# Tuning a helical minibinder against a DNA-binding protein

The surface this binder covers is a largely helical stretch near the C-terminus of a DNA-binding protein, where aromatic and aliphatic side chains lie among charged ones. The binder, 67 residues long, lays two helices against it.

Target sequence: MNIVPLNYKGEPIRFNTDGWINATDIAKRFGKRLDHWLSNAETLEYVRALDEVYSGEPSKILHTRDSGYVKTSKARKDRGGGTWLHPKLSVAFARWCDPKFSVWCDLHIDSLLRGELTEQQKYEQACRIRDDRKSKASNGAREMARWRWDKPVIEANVEYWREQLQLTLDIAC

Starting binder: DEILERRLDLFERIGRKFEEDVERVLSDADPEDAEEALELYSSFYSELFSHMARQLAAYLRARAAAQ

Computed backbone of the complex, before any changes:
């Protein structure tokens, strides 16, 4: 099991190359009890729903720890010890640990449900940047001087997103 | 394959435009204007690079699934 550290709020998070997250230390840092969450009826219901979504069949899972989404290792912490969560379960765990992360996820999901910031949205954003800076340039010598230097980069950015959008539309036809 | 190649060609062409503009800015602009233009270049290029990385990753995943 290869352990890859990442940071969240300045603290390392351990996960393996398959994306499993070591939940033991994370729960402790947020003052949460991992074994309580793993025995919680709501958690089991989530795990059963998750299993049903990906299997296409009613879930046979009776206990969260025996679900295949949770693994516990007796090894030392530096050798993979602790309780590991499957990637598909790890977001639910993080939302339970941190209400601010849960809100961030809800806002991010709203953006994703409208599609990734589409090439069209990026093109429109690029155009708004150009128009705003061009408008500001008409109001002062300093802003006009800055527009002179910024304009080529801003316009090349607009060109990139317009042409990428065009390529996407050509595929759709 | 062909569409990804066209996206890469576009990315490289715009990248060269960015590099040419950076050289002009470093050569001719006052330090304050240069700093702002370089921040824009850095921000925009990072977004373009992330977009191309996602396109390549999506292509590779689709190719692996077809095997």
């Amino acid at each position: 099991m290869n352990i890859v550290p990442l940071n969240y709020k300045g603290e390392p998070i351990r996960f393996n190359t398959d994306g499993w997250i070591n939940a033991t230390d994370i729960a402790k840092r947020f003052g949460k009890r991992l074994d309580h969450w793993l025995s919680n009826a709501e958690t089991l219901e989530y795990v059963r729903a998750l299993d049903e979504v990906y299997s296409g069949e009613p879930s046979k899972i009776l206990h969260t720890r025996d679900s295949g989404y949770v693994k516990t290792s007796k090894a030392r912490k530096d050798r993979g010890g602790g309780t590991w969560l499957h990637p598909k379960l790890s977001v639910a765990f993080a939302r339970w640990c941190d209400p601010k992360f849960s809100v961030w996820c809800d806002l991010h999901i709203d953006s994703l449900l409208r599609g990734e910031l589409t090439e069209q949205q990026k093109y429109e954003q690029a155009c708004r940047i150009r128009d705003d800076r061009k408008s500001k340039a008409s109001n002062g010598a300093r802003e006009m001087a800055r527009w002179r230097w910024d304009k080529p980069v801003i316009e090349a950015n607009v060109e990139y997103w317009r042409e990428q959008l065009q390529l996407t539309l050509d595929i759709a036809c | 394959d062909e569409i990804l190649e066209r996206r890469l060609d576009l990315f490289e062409r715009i990248g060269r435009k960015f590099e040419e503009d950076v050289e002009r800015v470093l050569s001719d602009a006052d330090p304050e204007d240069a700093e702002e233009a370089l921040e824009l270049y850095s921000s925009f290029y990072s977004e373009l690079f992330s977009h191309m990385a996602r396109q390549l990753a999506a292509y590779l995943r689709a190719r692996a699934a077809a095997q």

Nothing here is measured in a lab: the structures and the effects of the mutations are all computed. Each step mutates the best design so far, the template, and is compared with it. Every residue mentioned with a number above 100 belongs to the target, and the rest belong to the binder.

## Step 1: Arg7Tyr/Leu48Ser

With Arg7Tyr/Leu48Ser, the binder is predicted to bind far worse. In the template, Arg7 on the first helix forms a salt bridge with Glu119 and hydrogen bonds with Gln164 and Thr168, while Leu48 on the second rests against Tyr160 and Trp161. Tyrosine lacks the charge and serine the bulk, so either could be responsible. The variant cannot be placed reliably on the target.

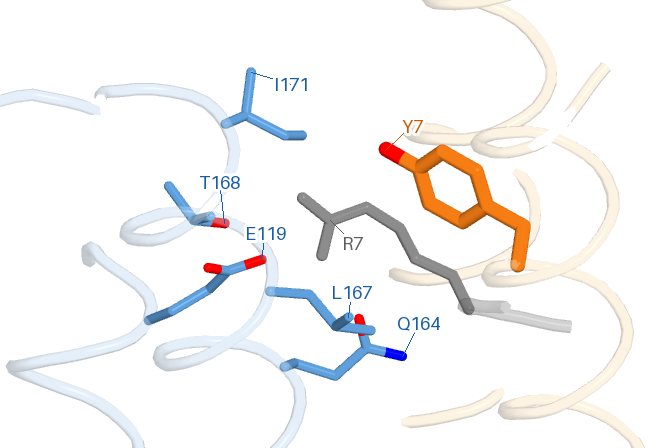
Arg7Tyr overlaid on the template's pose near Glu119, Gln164 and Leu167, with the old side chain gray, the new one orange and target residues blue. These views use one predicted model apiece and draw its polar contacts as dashes; the text counts only contacts that most of the models share.

## Step 2: Ala37Asp/Glu47Ile

Assuming the binder acquires Ala37Asp/Glu47Ile, the complex is expected to be much less stable. Both sites are on the second helix. Ala37 only grazes Trp149 and Asp150, so aspartate might bring like charges together, and isoleucine cannot keep Glu47's salt bridge to Lys122. No trustworthy pose emerges to check either idea.

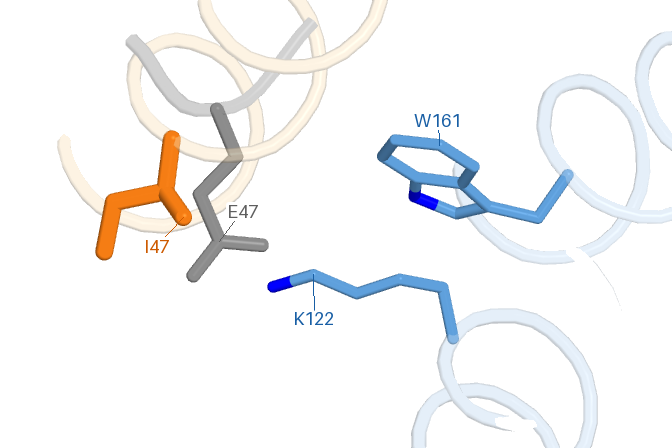
Glu47Ile overlaid on the template's pose, with Lys122 and Trp161.

## Step 3: Arg6Lys/Ile14Val

Arg6Lys/Ile14Val is a probable wash in predicted binding. Lys6 leans on Leu167 as arginine does. The shorter Val14 gives up Glu159 but keeps Ala156 and Tyr160, suggesting that these conservative swaps on the first helix preserve the packing that matters. The template stays.

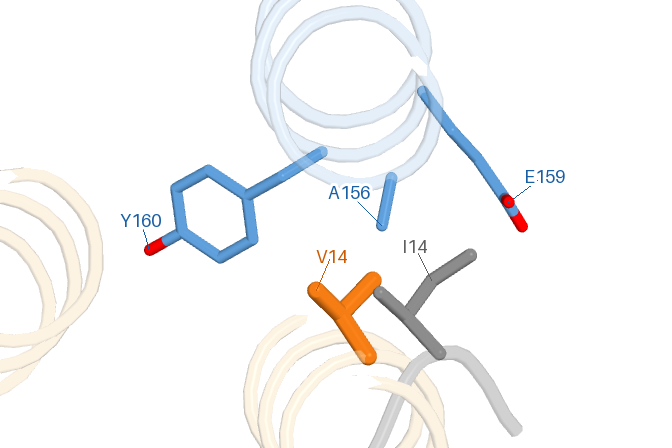
Ile14Val beside Ala156, Glu159 and Tyr160.

## Step 4: Gly15Val/Ala29Pro

As for Gly15Val/Ala29Pro, predicted binding ends up far worse, with no dependable pose. Gly15 has no consistent target contact, while Ala29, in the loop between the helices, lies against Trp149. Branched valine could disturb the first helix, or proline could reshape the loop, but the contacts do not settle it.

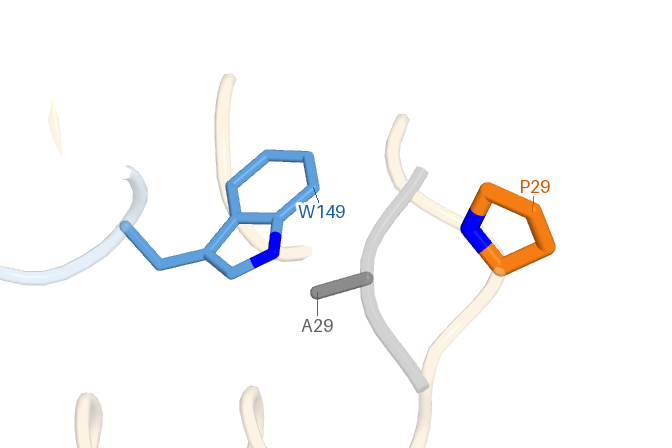
Ala29Pro overlaid on the template's pose next to Trp149.

## Step 5: Phe11Trp/His51Glu

Given Phe11Trp/His51Glu, the modelled complex is far less stable and its arrangement uncertain. Phe11 and His51 meet Tyr160 from different helices. His51 also touches Trp161 and Gln164 and hydrogen bonds to Glu119 and Tyr160. Glutamate would trade that ring for a negative charge near Glu119, though crowding by tryptophan is also plausible.

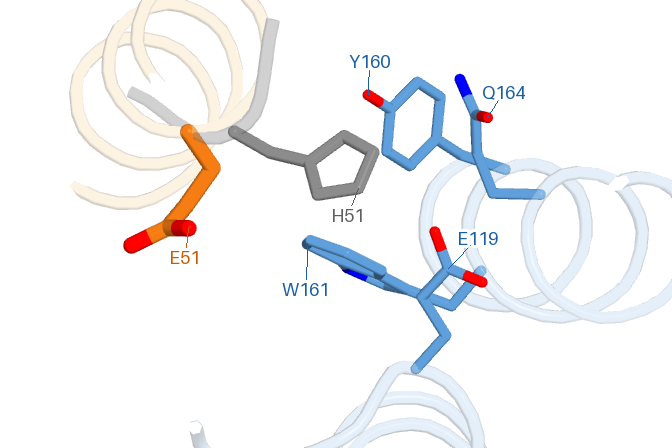
His51Glu overlaid on the template's pose among Glu119, Tyr160, Trp161 and Gln164.

## Step 6: Leu10Met/Ile14Ala

The prediction for Leu10Met/Ile14Ala is little change. Met10 keeps Glu163 and Gln164 but exchanges Tyr160 for Leu167, and Ala14 retains only Tyr160. The salt bridges from Arg13 and Lys17 to Glu159 also disappear, so this part of the first helix seems forgiving. The template is unchanged.

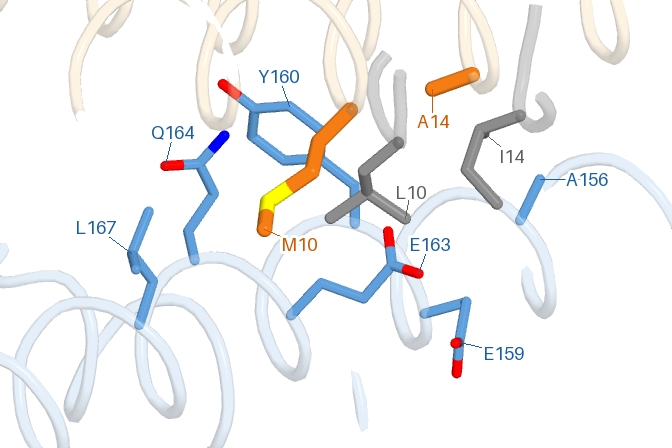
Leu10Met/Ile14Ala facing Ala156, Tyr160, Glu163 and Leu167.

## Step 7: Arg7Phe/Ile14Asn

With Arg7Phe/Ile14Asn, the binder is predicted to bind worse, and its placement is unreliable. Phenylalanine cannot make Arg7's polar contacts, and asparagine puts an amide where Ile14 meets Ala156 and Tyr160. Both aromatic replacements at position 7 occur in weaker variants, which casts suspicion on them, though neither is tested alone.

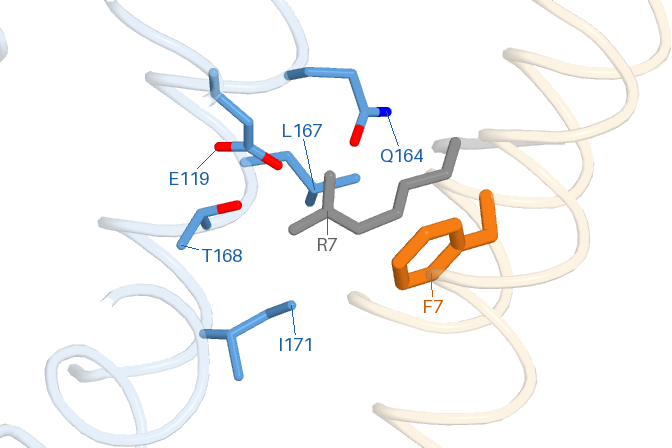
Arg7Phe near Glu119, Gln164, Leu167 and Thr168.

## Step 8: Asp28Glu/Leu48Met

Once the binder acquires Asp28Glu/Leu48Met, the complex is predicted to be more stable, and this becomes the template. At the end of the first helix, Glu28 keeps aspartate's contact with Trp149, and its longer side chain reaches Arg148 for a salt bridge. Flexible Met48 stays on Tyr160, adds a backbone hydrogen bond to it, and trades Trp161 for Asn157. Either mutation could supply the gain. Arg7 loses its bonds to Glu119 and Gln164, so those appear dispensable.

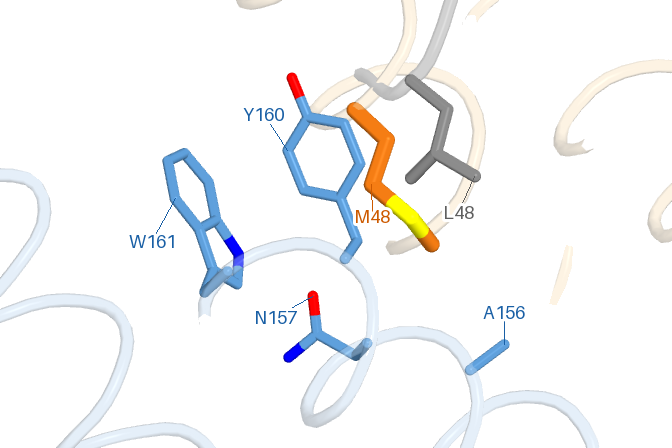
Leu48Met among Ala156, Asn157, Tyr160 and Trp161.

## Step 9: Arg24Tyr/Met48Gln

Arg24Tyr/Met48Gln comes out as a likely wash in the models, so the template stays. Tyr24 keeps the Trp149 contact and removes a positive charge near Arg148, but Glu28's salt bridge is lost too. Gln48 holds on to Tyr160 and hydrogen bonds to Asn157. Position 48 apparently accepts a polar side chain of about methionine's length.

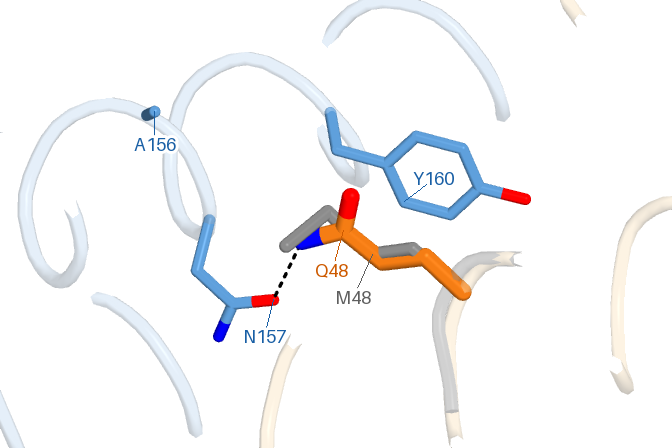
Met48Gln beside Ala156, Asn157 and Tyr160.

## Step 10: Val25Asn/Glu36Trp

As for Val25Asn/Glu36Trp, the binder ends up with much poorer predicted binding and no credible pose. Val25, on the first helix, presses against Trp149, and Glu36, on the second, pairs with Arg146. Asparagine may suit the indole ring poorly, or tryptophan may be too bulky beside the arginine.

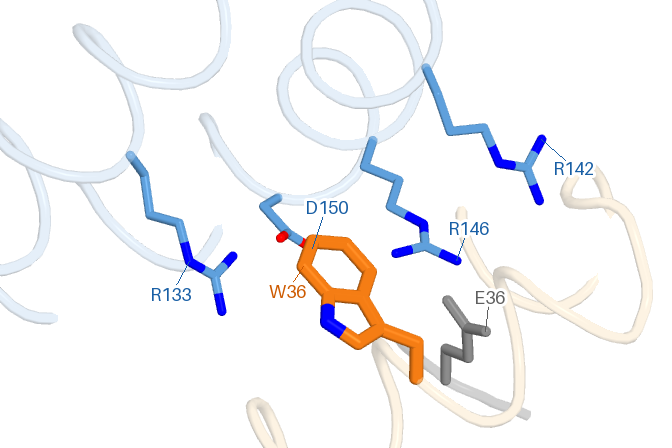
Glu36Trp overlaid on the template's pose near Arg133, Arg142, Arg146 and Asp150.

## Step 11: Glu28Arg/Tyr41Arg

If the binder takes on Glu28Arg/Tyr41Arg, the complex is expected to be less stable. Arg28 still touches Trp149, but the charge reversal removes the salt bridge to Arg148. On the second helix, Arg41 keeps tyrosine's contacts with Val153 and the Trp149 backbone and adds a salt bridge to Asp150. That addition seems unable to offset the reversed charge, the missing ring, or both.

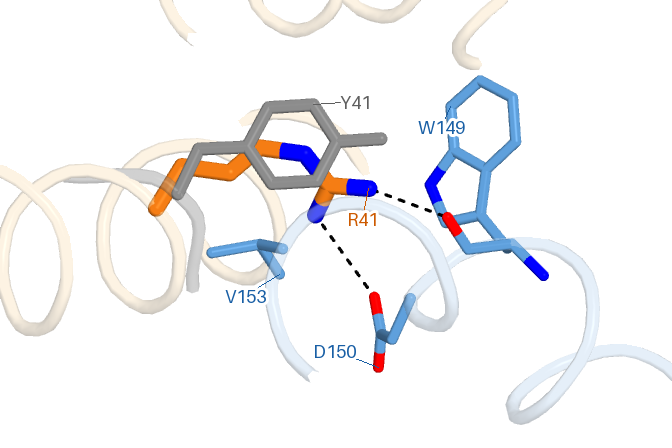
Tyr41Arg with Trp149, Asp150 and Val153.

## Step 12: Ala29Leu/Glu47Arg

For Ala29Leu/Glu47Arg, the forecast is a severe impairment, with the binder's position unresolved. Leucine may crowd the loop where alanine meets Trp149, while arginine replaces the partner of Lys122 with a like charge. Both sites also feature in earlier setbacks, so the blame cannot be assigned.

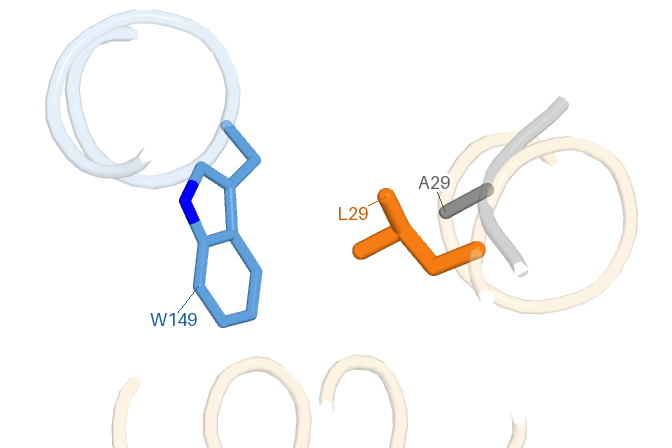
Ala29Leu overlaid on the template's pose beside Trp149.

## Step 13: Ala37Ile/Phe44Gln

With Ala37Ile/Phe44Gln, predicted binding is weaker. Ile37 makes firmer contact with Trp149, but Asp33 loses its own. In the middle of the second helix, Gln44 keeps Val153 and hydrogen bonds to Asn157, yet no longer reaches Ile129 as phenylalanine does. Lost hydrophobic coverage is a reasonable explanation, although the bulkier residue at 37 may contribute.

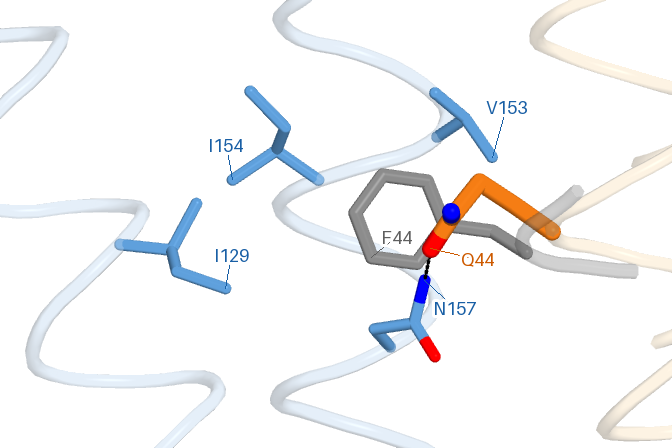
Phe44Gln facing Ile129, Val153, Ile154 and Asn157.

## Step 14: Leu10Ile/Met52Ser

Assuming the binder gains Leu10Ile/Met52Ser, the modelled complex is more stable, making this the new template. Ile10 keeps Tyr160 and lets go of Gln164. Ser52, on the second helix, retains methionine's packing and backbone hydrogen bond with Tyr160. These contacts do not explain the gain. Elsewhere, Arg24 finds the Arg148 backbone and Arg54 moves away from the like-charged Arg114, which may help.

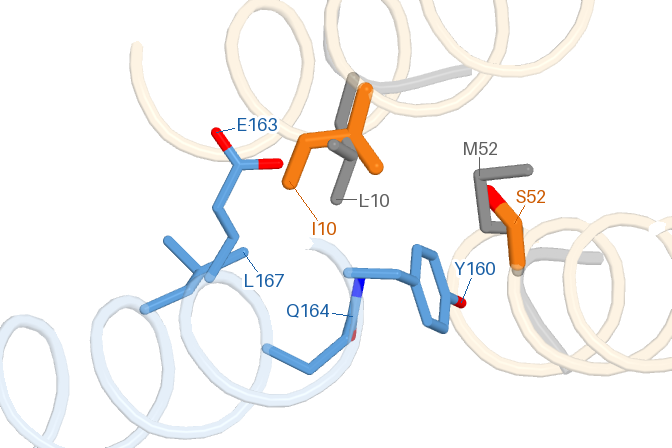
Leu10Ile/Met52Ser around Tyr160, Glu163, Gln164 and Leu167.

## Step 15: Glu36Ala/Glu47Asp

Glu36Ala/Glu47Asp is predicted to make little difference, and the template stays. Ala36 only brushes Arg146, and the shorter Asp47 no longer holds Lys122. Both salt bridges go at no clear cost, so the setbacks in steps 2, 10 and 12 probably stem from the incoming side chains or the accompanying mutations.

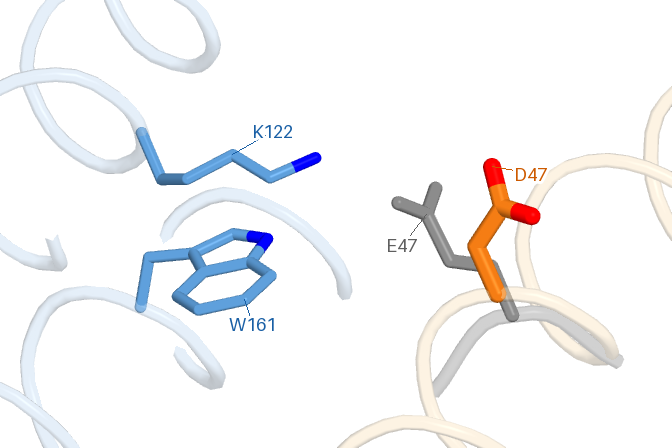
Glu47Asp near Lys122 and Trp161.

## Step 16: Asp33Glu/Gln55Lys

As for Asp33Glu/Gln55Lys, the binder ends up with better predicted binding, and both mutations are kept. Early in the second helix, Glu33 adds a hydrogen bond to aspartate's packing against Trp149. Farther along, Gln55 scarcely reaches Gln164, whereas Lys55 forms a salt bridge with Glu119. Arg7 also regains a hydrogen bond to Gln164. Both new side chains find complementary partners, so either may be helping.

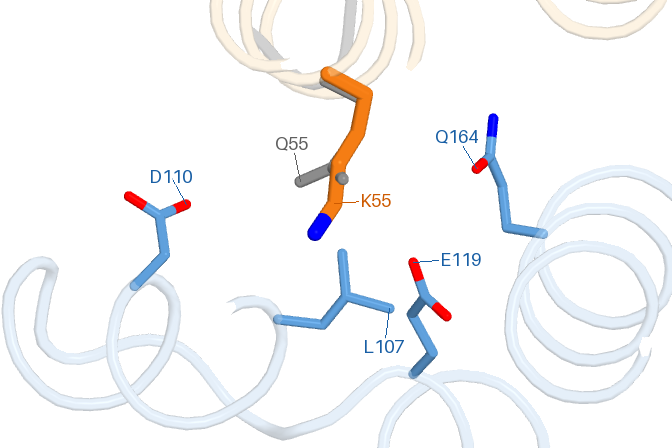
Gln55Lys with Leu107, Asp110, Glu119 and Gln164.

## The resulting design

The best design carries Leu10Ile/Asp28Glu/Asp33Glu/Leu48Met/Met52Ser/Gln55Lys. It is predicted to bind far better than the starting binder, and its interface is modelled with confidence.

Final binder: DEILERRLDIFERIGRKFEEDVERVLSEADPEEAEEALELYSSFYSEMFSHSARKLAAYLRARAAAQ

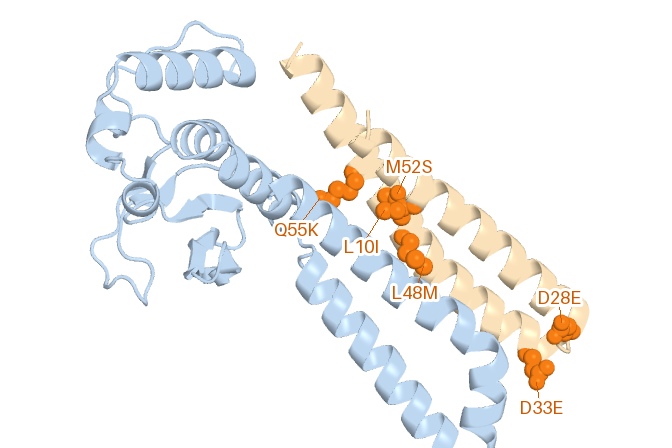
The whole final complex, with the target pale blue, the binder pale orange and side chains that differ from the start as orange spheres.

## What this target wants

The predictions favor covering two aromatic landmarks on the target. Tyr160 is surrounded by binder positions 10, 14, 48, 51 and 52. Aliphatic residues suit 10 and 14, methionine or glutamine fits 48, and the best design has histidine at 51 and serine at 52. Trp149 is enclosed by Arg24, Val25, Glu28, Ala29 and Glu33. Between the two, Leu40, Tyr41, Phe44 and Tyr45 cover Val153 and its neighbors, where large hydrophobic or aromatic side chains look safest.

Around that packing, the models favor long polar side chains that reach a partner: glutamate at 28 for Arg148, glutamate at 33 for Trp149, and lysine at 55 for Glu119. The salt bridges from 36 and 47 appear optional.

Because every mutation comes in a pair, the warnings are tentative. The predictions argue against aromatics at 7, replacing the alanines at 29 and 37, polar substitutes for Val25 or Phe44, tryptophan at 36, and charges that match their target neighbors, such as arginine at 28 or 47 and glutamate at 51.